Nanobody design against a mycobacterial immunity protein

The target was immunity protein 51 of a polymorphic toxin system from Mycobacteriaceae, possibly a single domain of it. The site lay mostly on helices, with some loop residues alongside.

Target sequence: MDPFFLDDEDPASVALLLSTGDLTVDAAVEAHGHTPNGDFWTGVAEYLISNYRPDLSDVFEFDPEAGTFAAYGNRDQLLALADLMRPAVTDSDAIGALISTATAAGHEFDD

Starting nanobody: QVQLVESGGGLVQPGRSLRLSCAASGYTISNYYTAWYRQAPGKQRELVASISSYGSTYYADSVKGRFTISRDNGKNTVYLQMNSLKPEDTAVYYCNVYATAYWGQGTQVTVSS

Numbering runs sequentially along each chain, not by an antibody scheme. The site combined nonpolar target residues (L48, L84, P87, A88, A94, L98) with the aromatic Y52 and the charged R53, D83 and D91. The nanobody met it with its three binding loops, CDR1 to CDR3, and part of its framework. All mutations were in the nanobody. Every structure and binding effect here came from computation, not experiment.

Round 1. Y33→E, in CDR1, gave a much lower predicted affinity than the starting design. The tyrosine had rested against target Y52, R53 and L84, whereas the glutamate variant could not be placed reliably. Losing the ring and bringing a negative charge near target D83 may both have hurt.

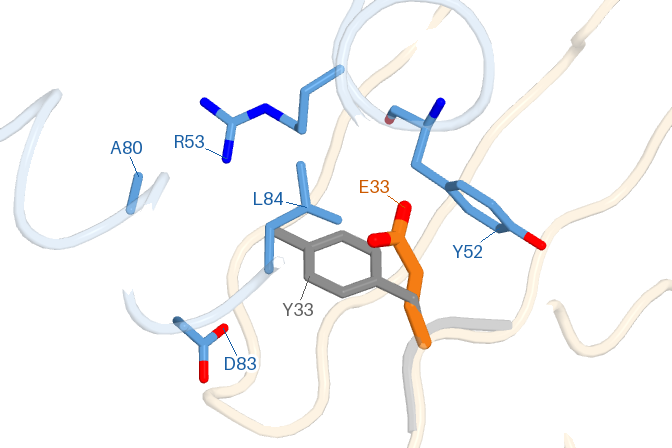
Y33→E, laid onto the earlier pose near target Y52, R53, D83 and L84, with the old side chain gray, the new one orange and target residues blue. These views use one predicted model apiece and draw its polar contacts as dashes; only those that persist from model to model count as bonds in the text.

Round 2. With A35→T in CDR1 and Y54→L in CDR2, the nanobody was expected to be a weaker binder. The two positions still touched target Y52 and D83, respectively. However, binder S50 lost its hydrogen bond to the target Y52 backbone, and binder L47 left target P54. The bulkier threonine may have crowded this region, though neither mutation was tested alone.

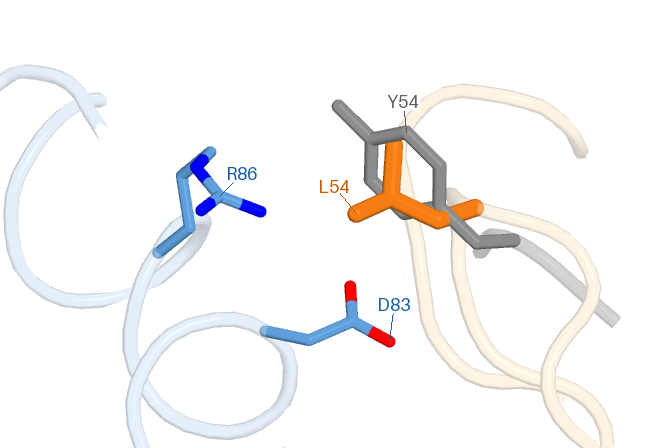
Y54→L beside target D83 and R86.

Round 3. A99→V, in CDR3, raised predicted affinity, and this variant became the best design so far. Alanine had touched target L98, while valine leaned against target A94. Its extra methyl groups plausibly covered this nonpolar patch more fully.

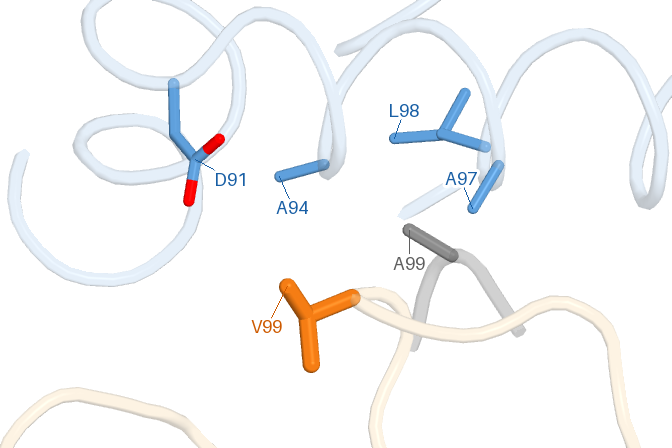
A99→V among target D91, A94, A97 and L98.

Round 4. S50→R, in CDR2, was expected to make a far weaker binder. The serine had sat against target Y52 and hydrogen-bonded to its backbone. With arginine, no dependable binding arrangement emerged. A long, positive side chain probably fitted poorly in this close space near target R53.

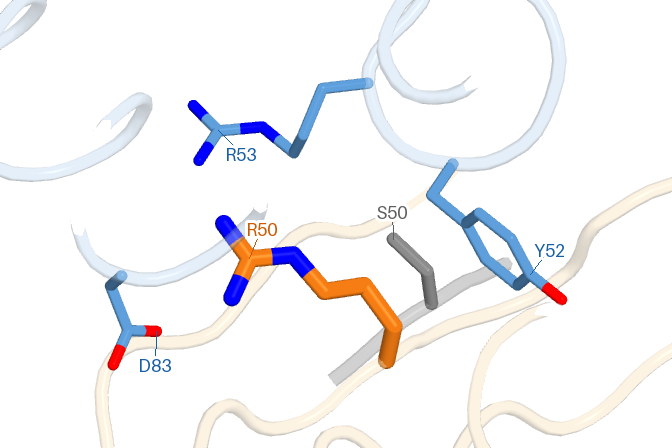
S50→R near target Y52, R53 and D83.

Round 5. After S53→A in CDR2, predicted affinity was lower. The serine had hydrogen-bonded to target D83, but alanine made no lasting contact. A new bond from binder Y54 to target R86 apparently did not compensate. Alanine is serine without its hydroxyl, which suggests that this group was a useful partner for the aspartate.

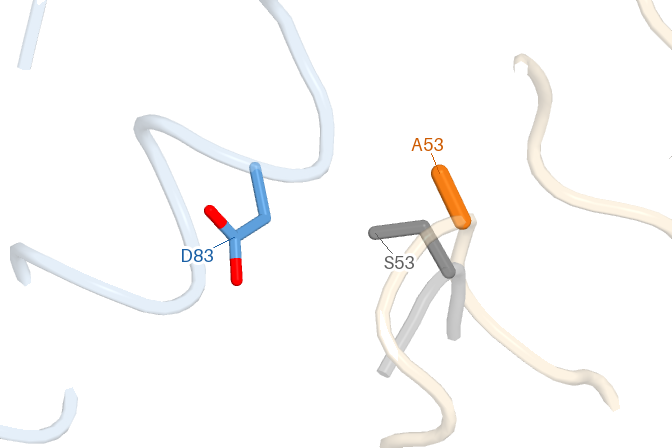
S53→A next to target D83.

Round 6. Y98→F, in CDR3, lowered predicted affinity sharply. The tyrosine had lain among target L48, Y52, P87, A88 and L98, hydrogen-bonding to the backbone of target L84 and A88. Phenylalanine kept most of the packing and the main-chain bond to target Y52, but lost the bonds to L84 and A88. A ring in this pocket seemed to need its hydroxyl anchor.

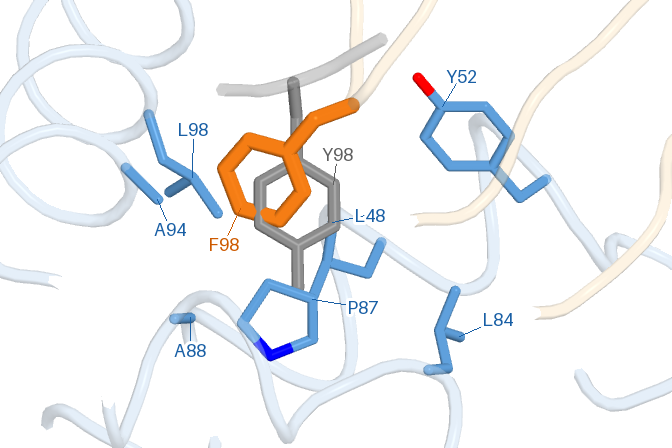
Y98→F among target L48, Y52, L84, P87, A88 and L98.

Round 7. Y98→W and V99→M together were expected to give a much weaker binder. Tryptophan touched the same target residues as tyrosine, yet it too lacked the bonds to the target L84 and A88 backbone. Methionine shifted position 99 from target A94 to A97. Either change could have been responsible.

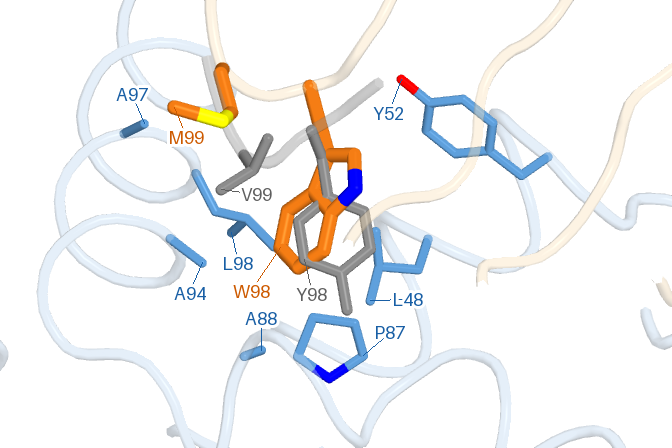
Y98→W and V99→M near target Y52, P87, A94, A97 and L98.

Round 8. For Y98→G, predicted affinity was far lower. Glycine kept none of the tyrosine's contacts, and the nanobody shifted on the target, with binder V99 reaching target L48. Removing the side chain altogether probably left the pocket underfilled and the loop more flexible.

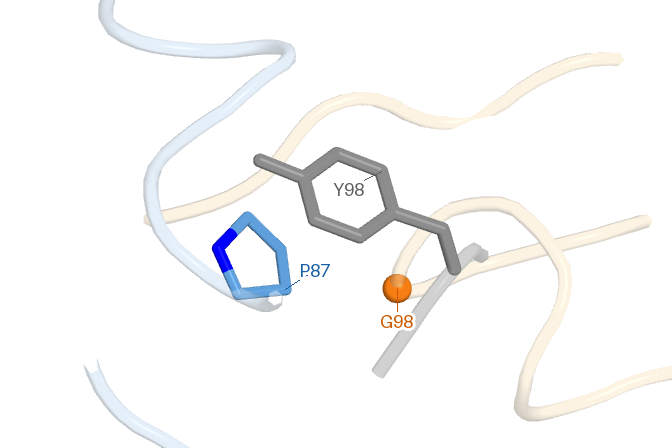
Y98→G near target P87, with the old binder laid onto the new pose.

Round 9. Y33→H, with T57→A in CDR2, was expected to yield a stronger binder, and both were carried forward. Histidine stayed against target Y52, D83 and L84 but gave up the tyrosine's packing and hydrogen bond with target R53. Position 57 made no consistent contact before or after, while binder S53 gained a bond to target R86. The smaller ring may have let CDR2 settle differently, but the credit could not be divided.

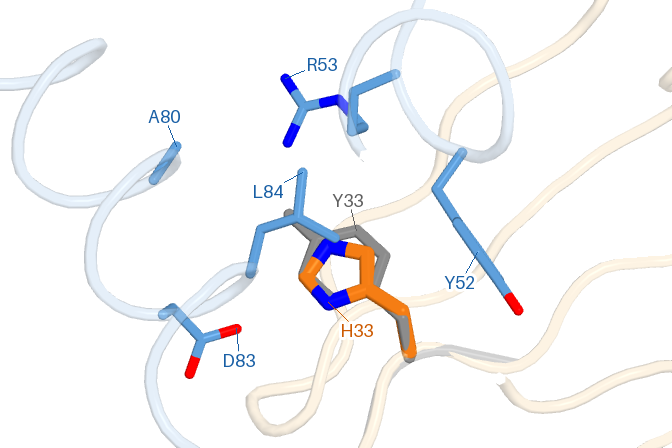
Y33→H among target Y52, R53, D83 and L84.

Round 10. Combining Y54→F with V97→S in CDR3 brought a large fall in predicted affinity. Phenylalanine still lay against target D83, and position 97 only grazed target Y52 in either form. The losses came elsewhere, in the hydrogen bonds from binder S53 to target R86, binder N96 to target Y52, and binder Y98 to the target A88 backbone. Valine may have helped support CDR3, although its role was not isolated.

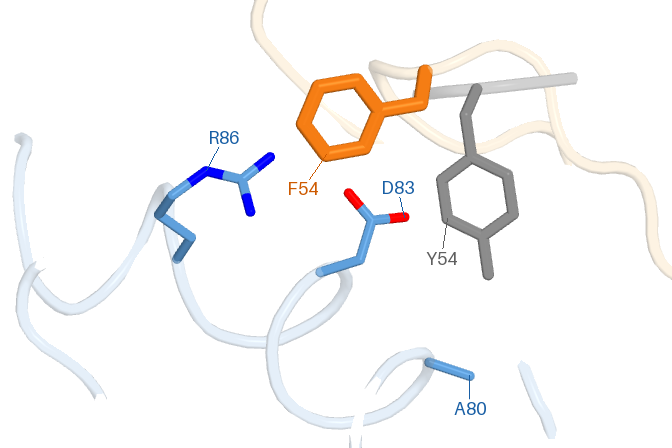
Y54→F beside target A80, D83 and R86.

Round 11. The variant with Y32→D in CDR1 and V97→I was expected to be a far weaker binder. Tyrosine had covered target P87 and hydrogen-bonded to target D91, whereas aspartate only brushed the proline and may have been repelled by D91. Isoleucine, like valine, hardly met target Y52. Binder S53 also lost its bonds to target D83 and R86, and binder Y98 its bond to target A88.

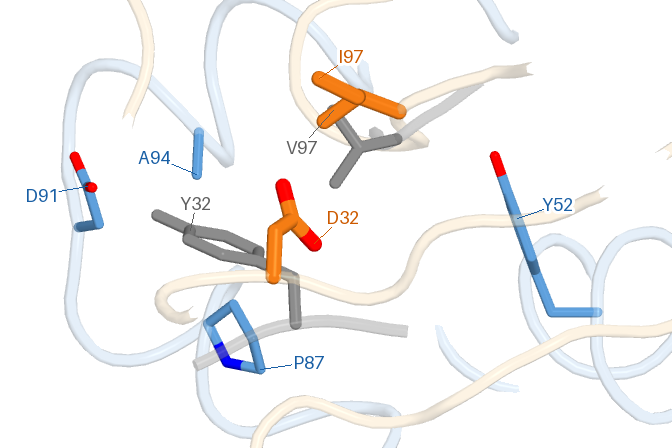
Y32→D and V97→I near target Y52, P87 and D91.

Round 12. Y58→L in CDR2, paired with Y98→S, left predicted affinity much lower. Binder Y58 had lain across target P54 and D55, and binder Y98 had filled the nonpolar pocket. Without them, the modelled complex was too uncertain to interpret. Removing rings from opposite ends of the interface may have cost too much packing.

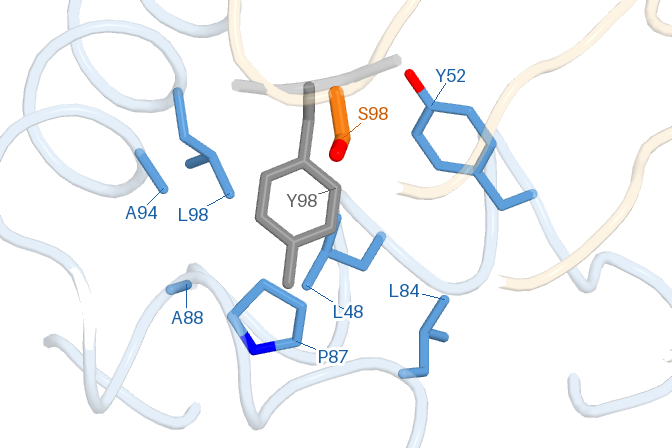
Y98→S among target L48, Y52, L84, P87, A88 and L98.

Round 13. Y98→A on its own was expected to make a weaker binder. Of the tyrosine's partners, alanine touched only target Y52, and binder Y32 lost its bond to target D91. Binder V99, however, gained contact with target L48 and P87. This partial refilling of the pocket might explain why the drop was milder than with phenylalanine or glycine.

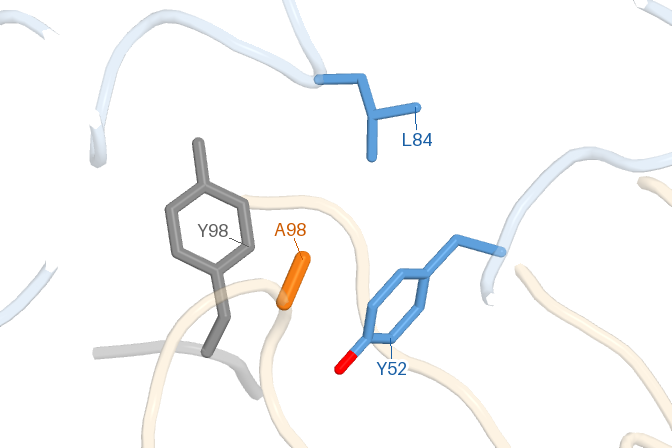
Y98→A near target Y52 and L84, with the old binder laid onto the new pose.

Round 14. N31→W and T34→Y in CDR1 came with Y54→I and Y98→V, and predicted affinity fell steeply. Tryptophan only skimmed target P87, as asparagine had, and the new Y34 lost the threonine's faint contact with target Y52. Isoleucine remained against target D83, while V98 touched only target Y52. The nanobody shifted, and the added bulk apparently did little to replace the lost ring, but no single mutation could be blamed.

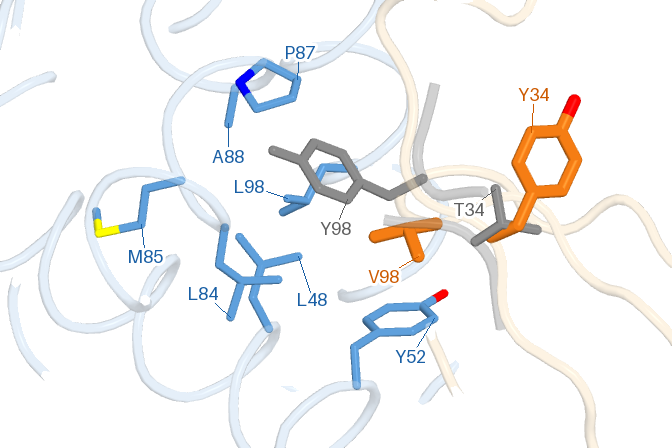
Y98→V and T34→Y near target L48, Y52, L84, P87 and L98.

Round 15. H33→Y, T34→V, Y98→A and T100→V were made together, and predicted affinity was higher, making this the best design so far. The restored Y33 lay against target R53, D83 and L84 and hydrogen-bonded to R53 and the target A80 backbone. V34 made no persistent contact, and A98 touched only target Y52. In CDR3, T100 had merely grazed target A97 and T101, but V100 sat against target A94, while binder V99 reached target L48. The two valines may have made up for the missing ring. Since Y98→A alone had lowered predicted affinity, the gain presumably depended on the accompanying mutations.

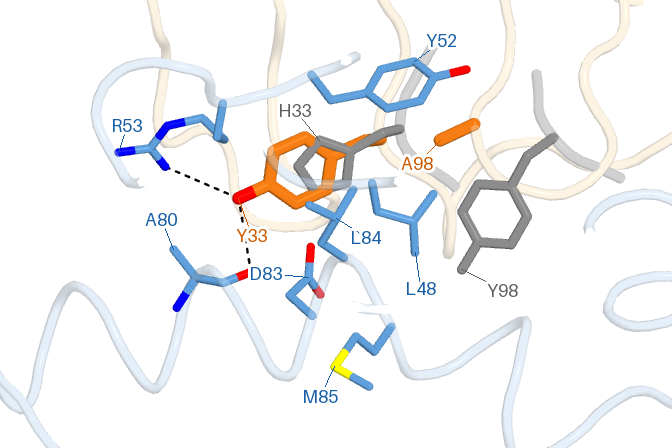
Y98→A and H33→Y near target Y52, R53, A80, D83 and L84.

Round 16. Y33→W left predicted affinity about the same and was not adopted. Tryptophan traded the tyrosine's hydrogen bonds to target R53 and A80 for one to target D83, and added packing against target Y52 and A80. These changes seemed to balance.

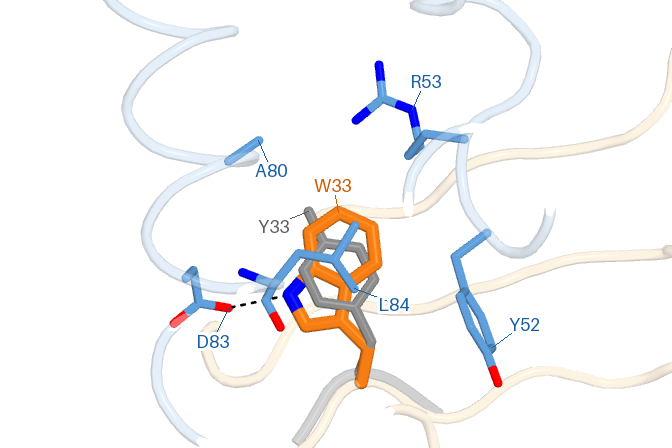
Y33→W among target Y52, R53, A80, D83 and L84.

The best design overall came from round 15 and was expected to be a far stronger binder than the start, with a confidently modelled interface. It differed by T34→V, T57→A, Y98→A, A99→V and T100→V.

Final nanobody: QVQLVESGGGLVQPGRSLRLSCAASGYTISNYYVAWYRQAPGKQRELVASISSYGSAYYADSVKGRFTISRDNGKNTVYLQMNSLKPEDTAVYYCNVAVVAYWGQGTQVTVSS

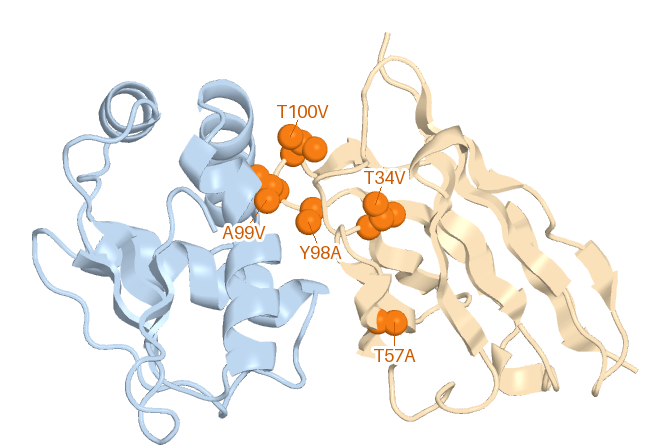
The final complex, with the target pale blue, the binder pale orange and side chains that differ from the start as orange spheres.

For this target, the predictions favor nonpolar cover over its L48, P87, A88, A94 and L98. Binder Y98 first supplied this, anchored by its hydroxyl. In the final design V99 covered the same patch, with A98 and V100 beside it. Other rings at 98 fared poorly, and shrinking that residue succeeded only alongside further mutations.

They also favor a ring with a polar group at binder position 33, facing target D83 and L84, and small hydroxyl-bearing residues at 50 and 53, for the target Y52 backbone and D83. Binder A35, L47 and N96 surrounded target Y52, and binder Y37 bonded to the target N51 backbone. The tyrosines at binder positions 32, 54 and 58 and the valine at 97 seem worth keeping, although they were only replaced in combinations. The predictions argue against acidic side chains at 33 and probably 32, a bulky charge at 50, and glycine at 98.